A minibinder against a bacterial polysaccharide deacetylase family protein

The chemical problem at this site was its mixed surface. The target, a bacterial polysaccharide deacetylase family protein, offered a hydrophobic helix beside loops in which aromatic rings, arginines, histidines and an aspartate lay close together. A binder had to cover the nonpolar patches while compensating the polar groups for the water it displaced.

The target sequence was: MLFLSHMLLLYPTLAPNSQWLGPVVTRFATDKKELWLTIDDGPADDTHSLLDLFDRRDVRATFFVKGVLAAERPDDIRAIVARGHSVANHSHTHPSATFWCLLPSRIASEIVRCNEVLTTLTGTSPRWFRAPVGHKNLFVHVVLKHARMRLIGWTARGFDAVISDPRHVLGHMLPHVKPRAILVLHQGRAHSLRVIEHVVVALQERGYSFVVPDDDALRNTNR

The starting minibinder, 64 residues long, was: MSEFSESIISELESAIEEADDENSDEVEDQVESILEVMRDSDTNDPATRFSLQIMLPMPKAIVQ

Here is the predicted structure of the unmutated complex.
């Protein structure tokens, strides 16, 4: 029974929001009409353009960055923090095809090496991790627990990793957007800036603001 | 585009068509993850092909 084995054995690993193997943060606590915008896969050539956009639109966001790219672009990391945003761990090399099945030592290396780069550049050890493509295994949760880090999922994604039309991206996200939502979009693609701007403007026109939560706002997200 | 990649895309399209309101969010999450792996990886690489073959049934397993 192929489908049954997938639901019993692989679902907790391949389903980003599953908490069978450990806690996954998919919402944050707030009493206001607020969203948490998160940007994956950077830093990249579009980093400063995104920061300029966020200044113009009064947006605060979290950048989940790859350790190897952060090491190649240290000034981008410093600029993100200096301009009021946060930087978080998106593994060191982002092995999207195989992350789900890595052994504990490789999992630890992917998380710890990225943390070392980011701590060196920012002076603060990251508290938040997002897994490549949202896949994880038990060893990911073990490593994060020892590092006192949270695994951050999402409430809404727009398929902007594969879709370039800003209207289609927004259309996929809108049904899932409500207060306390964690949004994921991606940087470093030809369409990234256009998509991110379109989503930000549209959601601000609907009355939302964009904030980075305190870590305490992530502890009791059952509500 | 390789025959392997075309086969994967056909399976994903079928799962999207079979989804309903209750499961469409999870189906779409799985579909995007698989497409992202295909974009990020060499789909001729045997380890990548193995991983994609493990992932591929998940969208339809969710639908049932």
């Amino acid at each position: 029974m192929l489908f049954l084995s997938h639901m019993l054995l692989l679902y907790p690993t391949l389903a980003p929001n599953s908490q069978w193997l450990g806690p996954v943060v998919t919402r944050f606590a707030t009493d206001k009409k607020e969203l948490w915008l998160t940007i994956d896969d950077g830093p990249a050539d579009d980093t400063h353009s995104l920061l300029d956009l966020f200044d113009r639109r009064d947006v605060r966001a979290t950048f989940f960055v790859k350790g190897v790219l952060a090491a190649e672009r240290p000034d981008d990391i410093r600029a993100i923090v200096a301009r009021g945003h946060s930087v978080a761990n998106h593994s060191h090399t982002h092995p999207s095809a195989t992350f789900w099945c890595l052994l504990p030592s490789r999992i630890a290396s992917e998380i710890v090496r990225c943390n070392e780069v980011l701590t060196t550049l920012t002076g603060t050890s990251p508290r938040w991790f997002r897994a490549p493509v949202g896949h994880k295994n038990l060893f990911v949760h073990v490593v994060l627990k020892h590092a006192r880090m949270r695994l951050i999922g999402w409430t809404a994604r727009g398929f902007d990793a594969v879709i370039s039309d800003p209207r289609h991206v927004l259309g996929h996200m809108l049904p899932h957007v409500k207060p306390r939502a964690i949004l994921v979009l991606h940087q470093g693609r030809a369409h990234s800036l256009r998509v991110i701007e379109h989503v930000v403007v549209a959601l601000q026109e609907r009355g939302y603001s964009f904030v980075v939560p305190d870590d305490d706002a992530l502890r009791n997200t059952n509500r | 585009m390789s025959e392997f990649s075309e086969s994967i895309i056909s399976e994903l399209e079928s799962a999207i068509e079979e989804a309903d309101d209750e499961n469409s969010d999870e189906v779409e999450d799985q579909v995007e993850s698989i497409l992202e792996v295909m974009r990020d990886s060499d789909t001729n690489d045997p380890a990548t092909r193995f991983s994609l073959q493990i992932m591929l049934p998940m969208p339809k397993a969710i639908v049932q």

All structures and binding outcomes here came from computation, not from experiment. The binder met the target mainly through its second and third helices. Each mutant was made from, and compared with, the best design up to that point, which I call the template.

The first substitution was I54T, in helix 3. The binder's I54 rested against target L10 and W100, and its backbone hydrogen-bonded to target H6. Checked in silico, the mutant looked like a severe downgrade. It could not be placed reliably on the target. Threonine keeps the branching of isoleucine but is shorter and polar, so it probably covered the leucine and tryptophan poorly.

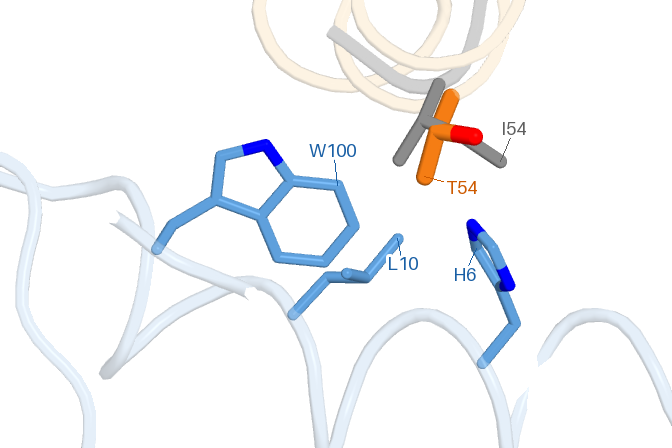
I54T with target H6, L10 and W100, with the old side chain in gray, the new one in orange and target residues in blue. Only one of the repeated predictions is pictured each time, with dashes for its possible hydrogen bonds; the discussion ignores those that don't recur across predictions.

A61L enlarged a helix 3 alanine that lay against target F3 and M7. For this mutant, predicted binding was lower. The leucine kept M7 but lost F3, and binder I54, P57 and M58 all lost their contacts with target H6. That spread of losses suggested that the extra bulk had nudged helix 3 away from the target's helix.

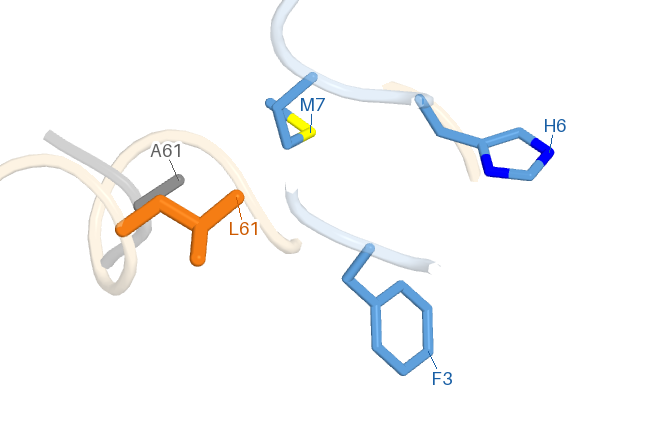
A61L with target F3, H6 and M7.

S51D replaced a helix 3 serine that hydrogen-bonded to target W100 and to the backbone of target A97. The binder carrying it fell far short of the template in predicted binding, and no dependable bound arrangement emerged. A serine hydroxyl can both donate and accept hydrogen bonds, whereas a carboxylate only accepts and is costly to bury, which may explain the loss.

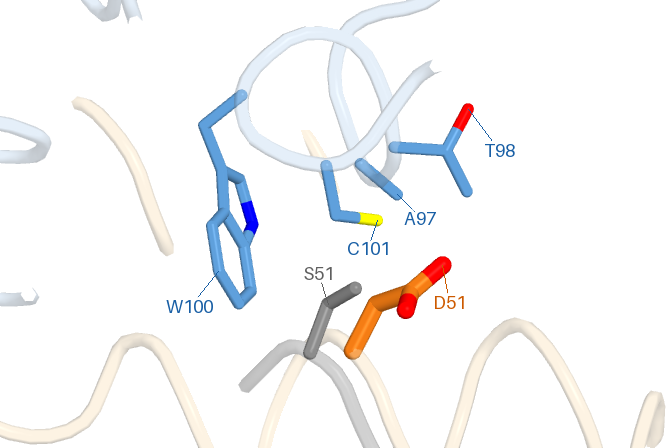
S51D with target A97, T98, W100 and C101.

S41W changed a loop serine that only grazed target S96 and A97. Modelled binding after this substitution was sharply reduced. The binder's position became uncertain, so there were no new contacts to read, but an indole may simply have been too large to fit so near the target loop.

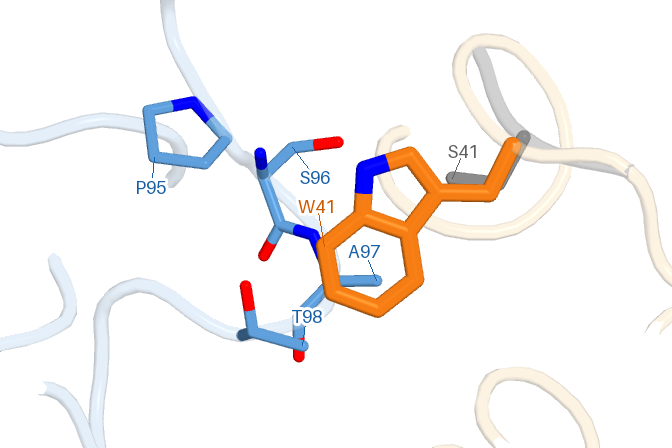
S41W, overlaid on the template's pose, with target P95, S96, A97 and T98.

P57A removed a helix 3 proline that touched target F3 and H6. In the prediction, this mutant seemed to bind about as strongly as the template, and it was not carried forward. The alanine just brushed target M7. Binder I54 and M58 lost target H6, and binder E26 stopped packing against target Y11, while binder M55 gained target A97. Either the lost contacts were worth little, or the new one and alanine's preference for helices made up for them.

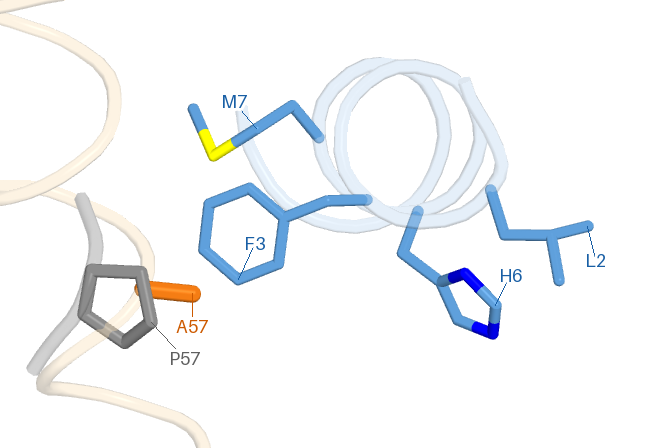
P57A with target L2, F3, H6 and M7.

D29E lengthened a helix 2 aspartate that held target R157 through a salt bridge and a backbone hydrogen bond. Its computed affinity came out ahead, and it became the template. The glutamate kept the salt bridge and now lay against target P16 and W154, although the backbone bond was absent. The extra methylene apparently let it reach more surface without giving up the charge pair.

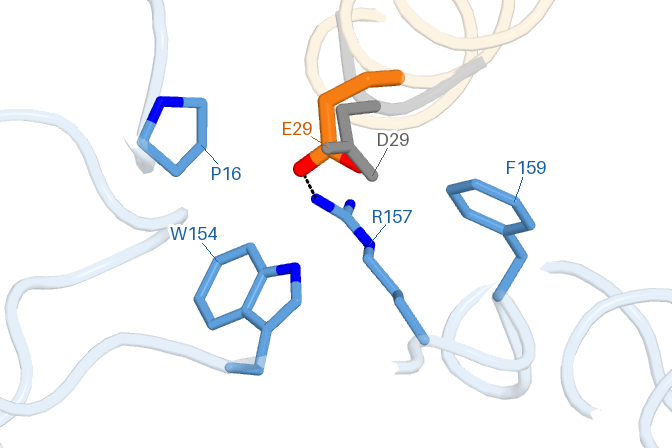
D29E with target P16, W154, R157 and F159.

The next mutant combined E32G, V37I, D40E and M58F. In helix 2, E32 had rested on target F159, V37 had sat against target S96, A97 and V133, and D40 had hydrogen-bonded to S96. In helix 3, M58 had covered target L10, Y11 and L14. In silico the combination looked like an upgrade, and all four substitutions passed into the template.

G32 made only glancing contact with target R157 and F159, while I37 kept the valine's partners. E40 retained the bond to S96 and added a salt bridge to target R189, though it also approached the like charge of target D41. F58 lay on target M7, L10 and L14. Elsewhere, binder E29 regained its backbone bond to R157, while binder Q30 and I54 lost their packing against L14 and L10, respectively. The new salt bridge and fuller hydrophobic side chains were plausible contributors, but no single substitution could be credited.

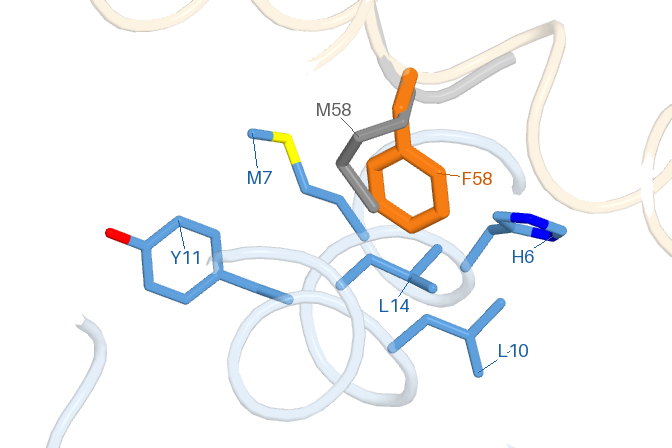
M58F with target H6, M7, L10, Y11 and L14.

E28D, I37V, E40D and S41G then shortened four binder side chains together. E28 had hydrogen-bonded to target H172, I37 had contacted target S96, A97 and V133, E40 had engaged target S96 and R189, and S41 had skimmed S96 and A97. For this set, computed binding was lower. D28 lost the hydrogen bond, V37 lost S96, and G41 scarcely reached that serine. D40 kept the salt bridge and was clear of target D41, but touched S96 without hydrogen-bonding to it. Binder E36 gained target V133. Loss of reach was a reasonable explanation, although the four effects could not be separated.

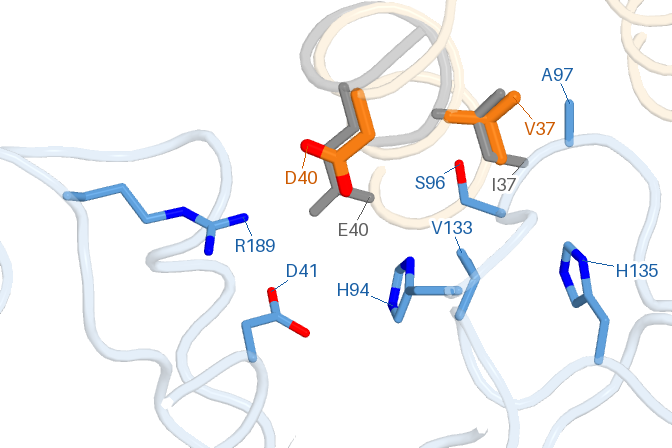
E40D and I37V with target D41, S96, A97, V133 and R189.

N23T altered a binder loop residue that had no persistent contact with the target. The binder carrying it matched the template in predicted binding, so the template stayed as it was. The threonine found no lasting partner either, as one might expect of a modest change away from the interface.

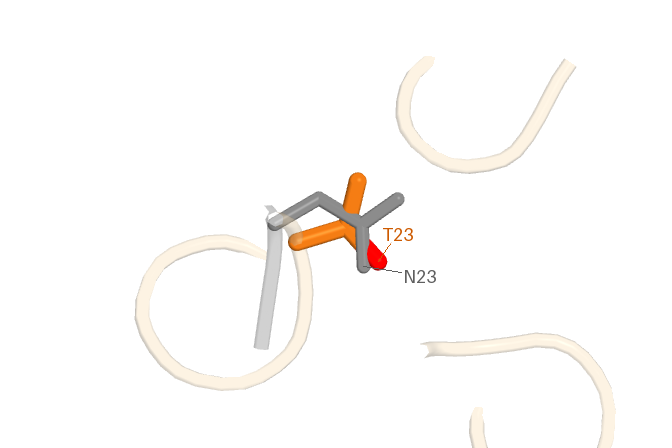
N23T, with no target residue near enough to be drawn.

Another mutant brought together E28D, G32S, Q53R and I62L. In the template, E28 hydrogen-bonded to target H172, G32 grazed target R157 and F159, Q53 had no regular partner, and I62 just reached target M7. Binding after these substitutions was predicted to be greatly reduced.

D28 and S32 both settled against F159, L62 contacted target M7 and Y11, and R53 remained unengaged. Binder Q30 gained packing with target L14, and binder E36 gained target V133 and a salt bridge to target R189. Against that, the H172 bond disappeared, target R157 lost its backbone hydrogen bond with binder E29 and its bond with binder S33, and binder L35 left target V162. Helix 2 may have shifted unfavorably. E28D had now appeared in two poorer mutants, which made it a suspect, but it was never tested alone.

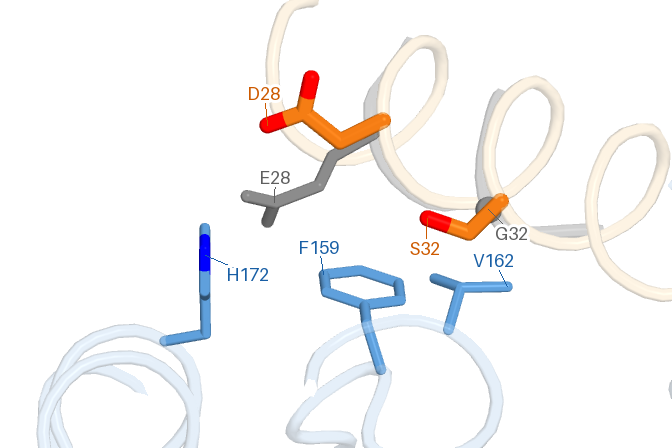
G32S and E28D with target F159, V162 and H172.

I37N put an amide in place of the isoleucine nestled against target S96, A97 and V133. The modelled mutant seemed to bind far less strongly than the template, and it had no trustworthy placement. Both valine and isoleucine had occupied this spot, so the likely trouble was polarity: asparagine would have to shed water without necessarily finding hydrogen bonds in return.

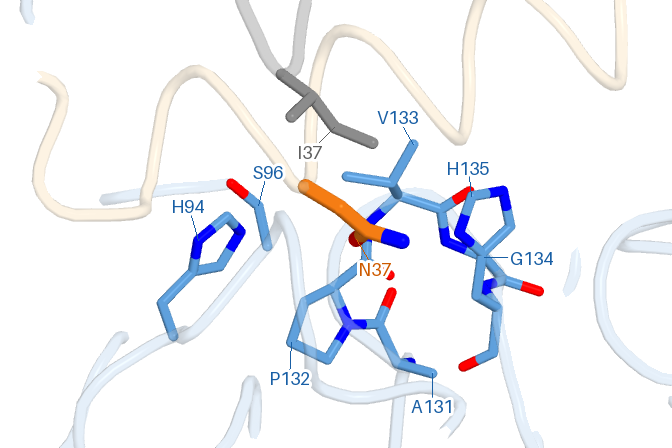
I37N, overlaid on the template's pose, with target H94, S96, V133 and H135.

I37Y, R39M, I54S and F58S changed both contact helices. I37 had sat against target S96, A97 and V133, and R39 had touched target V162 and hydrogen-bonded to its backbone. I54 had leaned on target W100, and F58 on target M7, L10 and L14. The predicted affinity came out far behind the template's, with no convincing complex to inspect. Crowding by tyrosine, loss of the arginine's bond and loss of nonpolar surface on helix 3 could each have contributed.

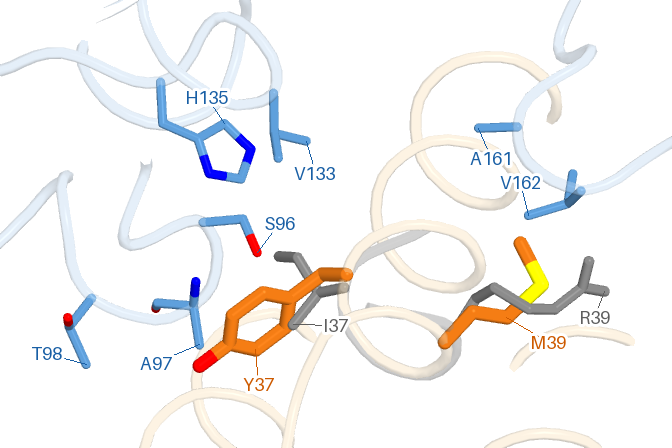
I37Y and R39M, overlaid on the template's pose, with target S96, A97, V133, A161 and V162.

L35F exchanged the helix 2 leucine that rested on target V162 for an aromatic residue. Checked computationally, it looked like a major downgrade. Despite its size, the phenylalanine hardly touched V162. Its flat, rigid ring may have been unable to follow the leucine's path, though this small change in contacts did not fully explain so large a drop.

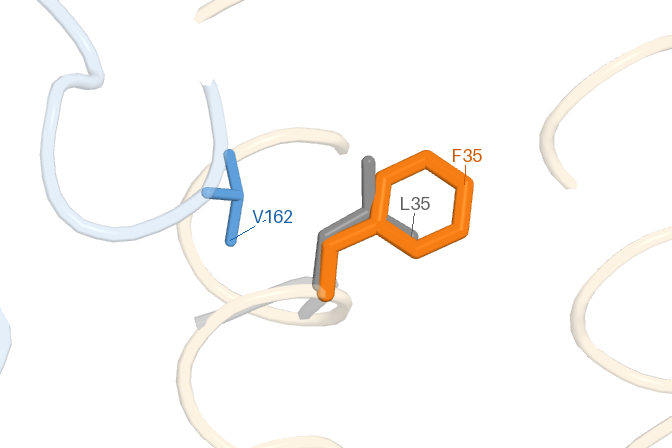
L35F with target V162.

E36Q neutralized a helix 2 glutamate that touched target A161 and formed a salt bridge with target R157, but also lay near target D41. For this mutant, predicted binding was higher, and it became the template. The glutamine kept A161 and held R157 through a hydrogen bond, while binder I54 recovered target L10. The amide probably relieved repulsion from D41 while preserving the side chain's length and its link to the arginine.

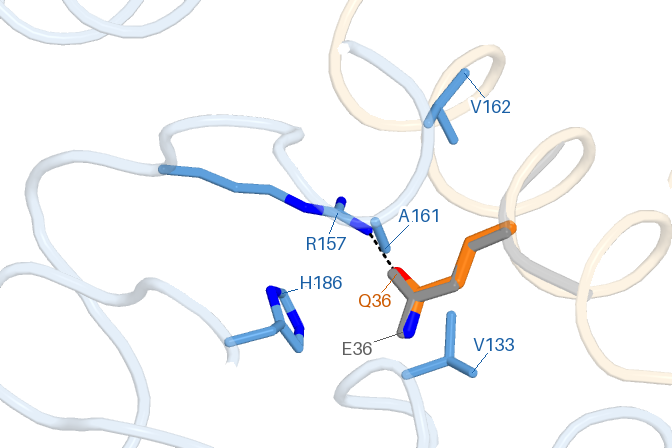
E36Q with target V133, R157, A161, V162 and H186.

M55Q replaced a helix 3 methionine lying among target L14, W100 and H135. The binder carrying it underperformed the template in computed binding. The glutamine retained only L14. As the two side chains are similar in length, the loss pointed to chemistry, with a polarizable thioether likely suiting the two rings better than a strongly hydrated amide.

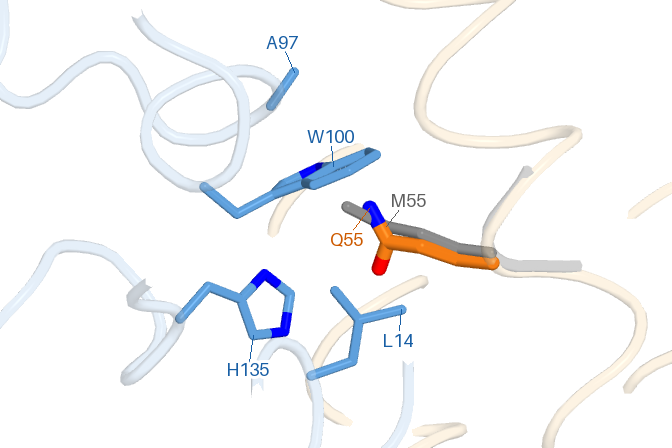
M55Q with target L14, A97, W100 and H135.

E29W replaced the glutamate that by now lay against target P16 and W154, hydrogen-bonded to W154, and held target R157 by both a salt bridge and a backbone bond. Modelled binding after the substitution was much reduced. The tryptophan kept the backbone bond and contacted target N17, W154 and F159, but lost P16, the salt bridge and the hydrogen bond to W154. Aromatic surface was apparently a poor trade for the charge that both aspartate and glutamate had supplied.

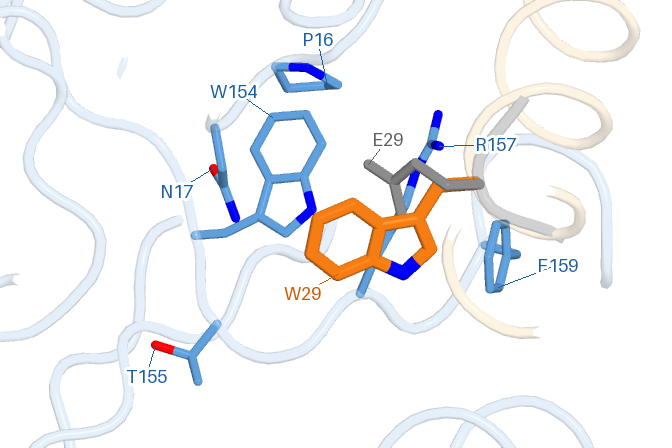
E29W with target P16, N17, W154, R157 and F159.

The best design overall was therefore the E36Q mutant, which also carried D29E, E32G, V37I, D40E and M58F. It was predicted to bind far better than the starting design, and its interface was modelled with confidence.

Its sequence was: MSEFSESIISELESAIEEADDENSDEVEEQVGSILQIMRESDTNDPATRFSLQIMLPFPKAIVQ

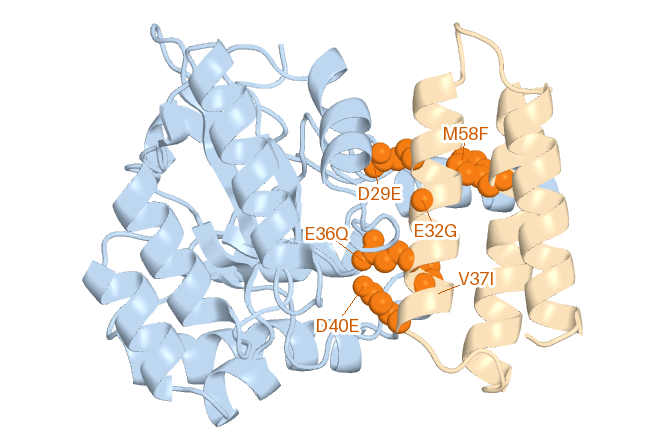
The whole final complex, with the target in pale blue, the binder in pale orange and the side chains that differ from the start as orange spheres.

On binder helix 2, the predictions favored polar side chains matched in length and charge to their partners. The clearest cases were glutamate at 29, reaching target R157 and W154, and neutral glutamine at 36, near target D41. Glutamates at 28 and 40, facing target H172 and R189, and glycine at 32 were supported only by combined substitutions. Among these polar positions, the target preferred aliphatic residues, with leucine at 35 against its V162 and isoleucine at 37 against its S96, A97 and V133.

On helix 3, the predictions favored serine at 51 to hydrogen-bond with target A97 and W100, followed by a nonpolar face over target L10, Y11, L14 and W100. That face comprised isoleucine at 54, methionine at 55 and, on less direct evidence, phenylalanine at 58. The substitutions to avoid were polar residues at 37, 54 and 55, a carboxylate at 51, added bulk at 35, 41 and 61, and an aromatic ring in place of the acid at 29.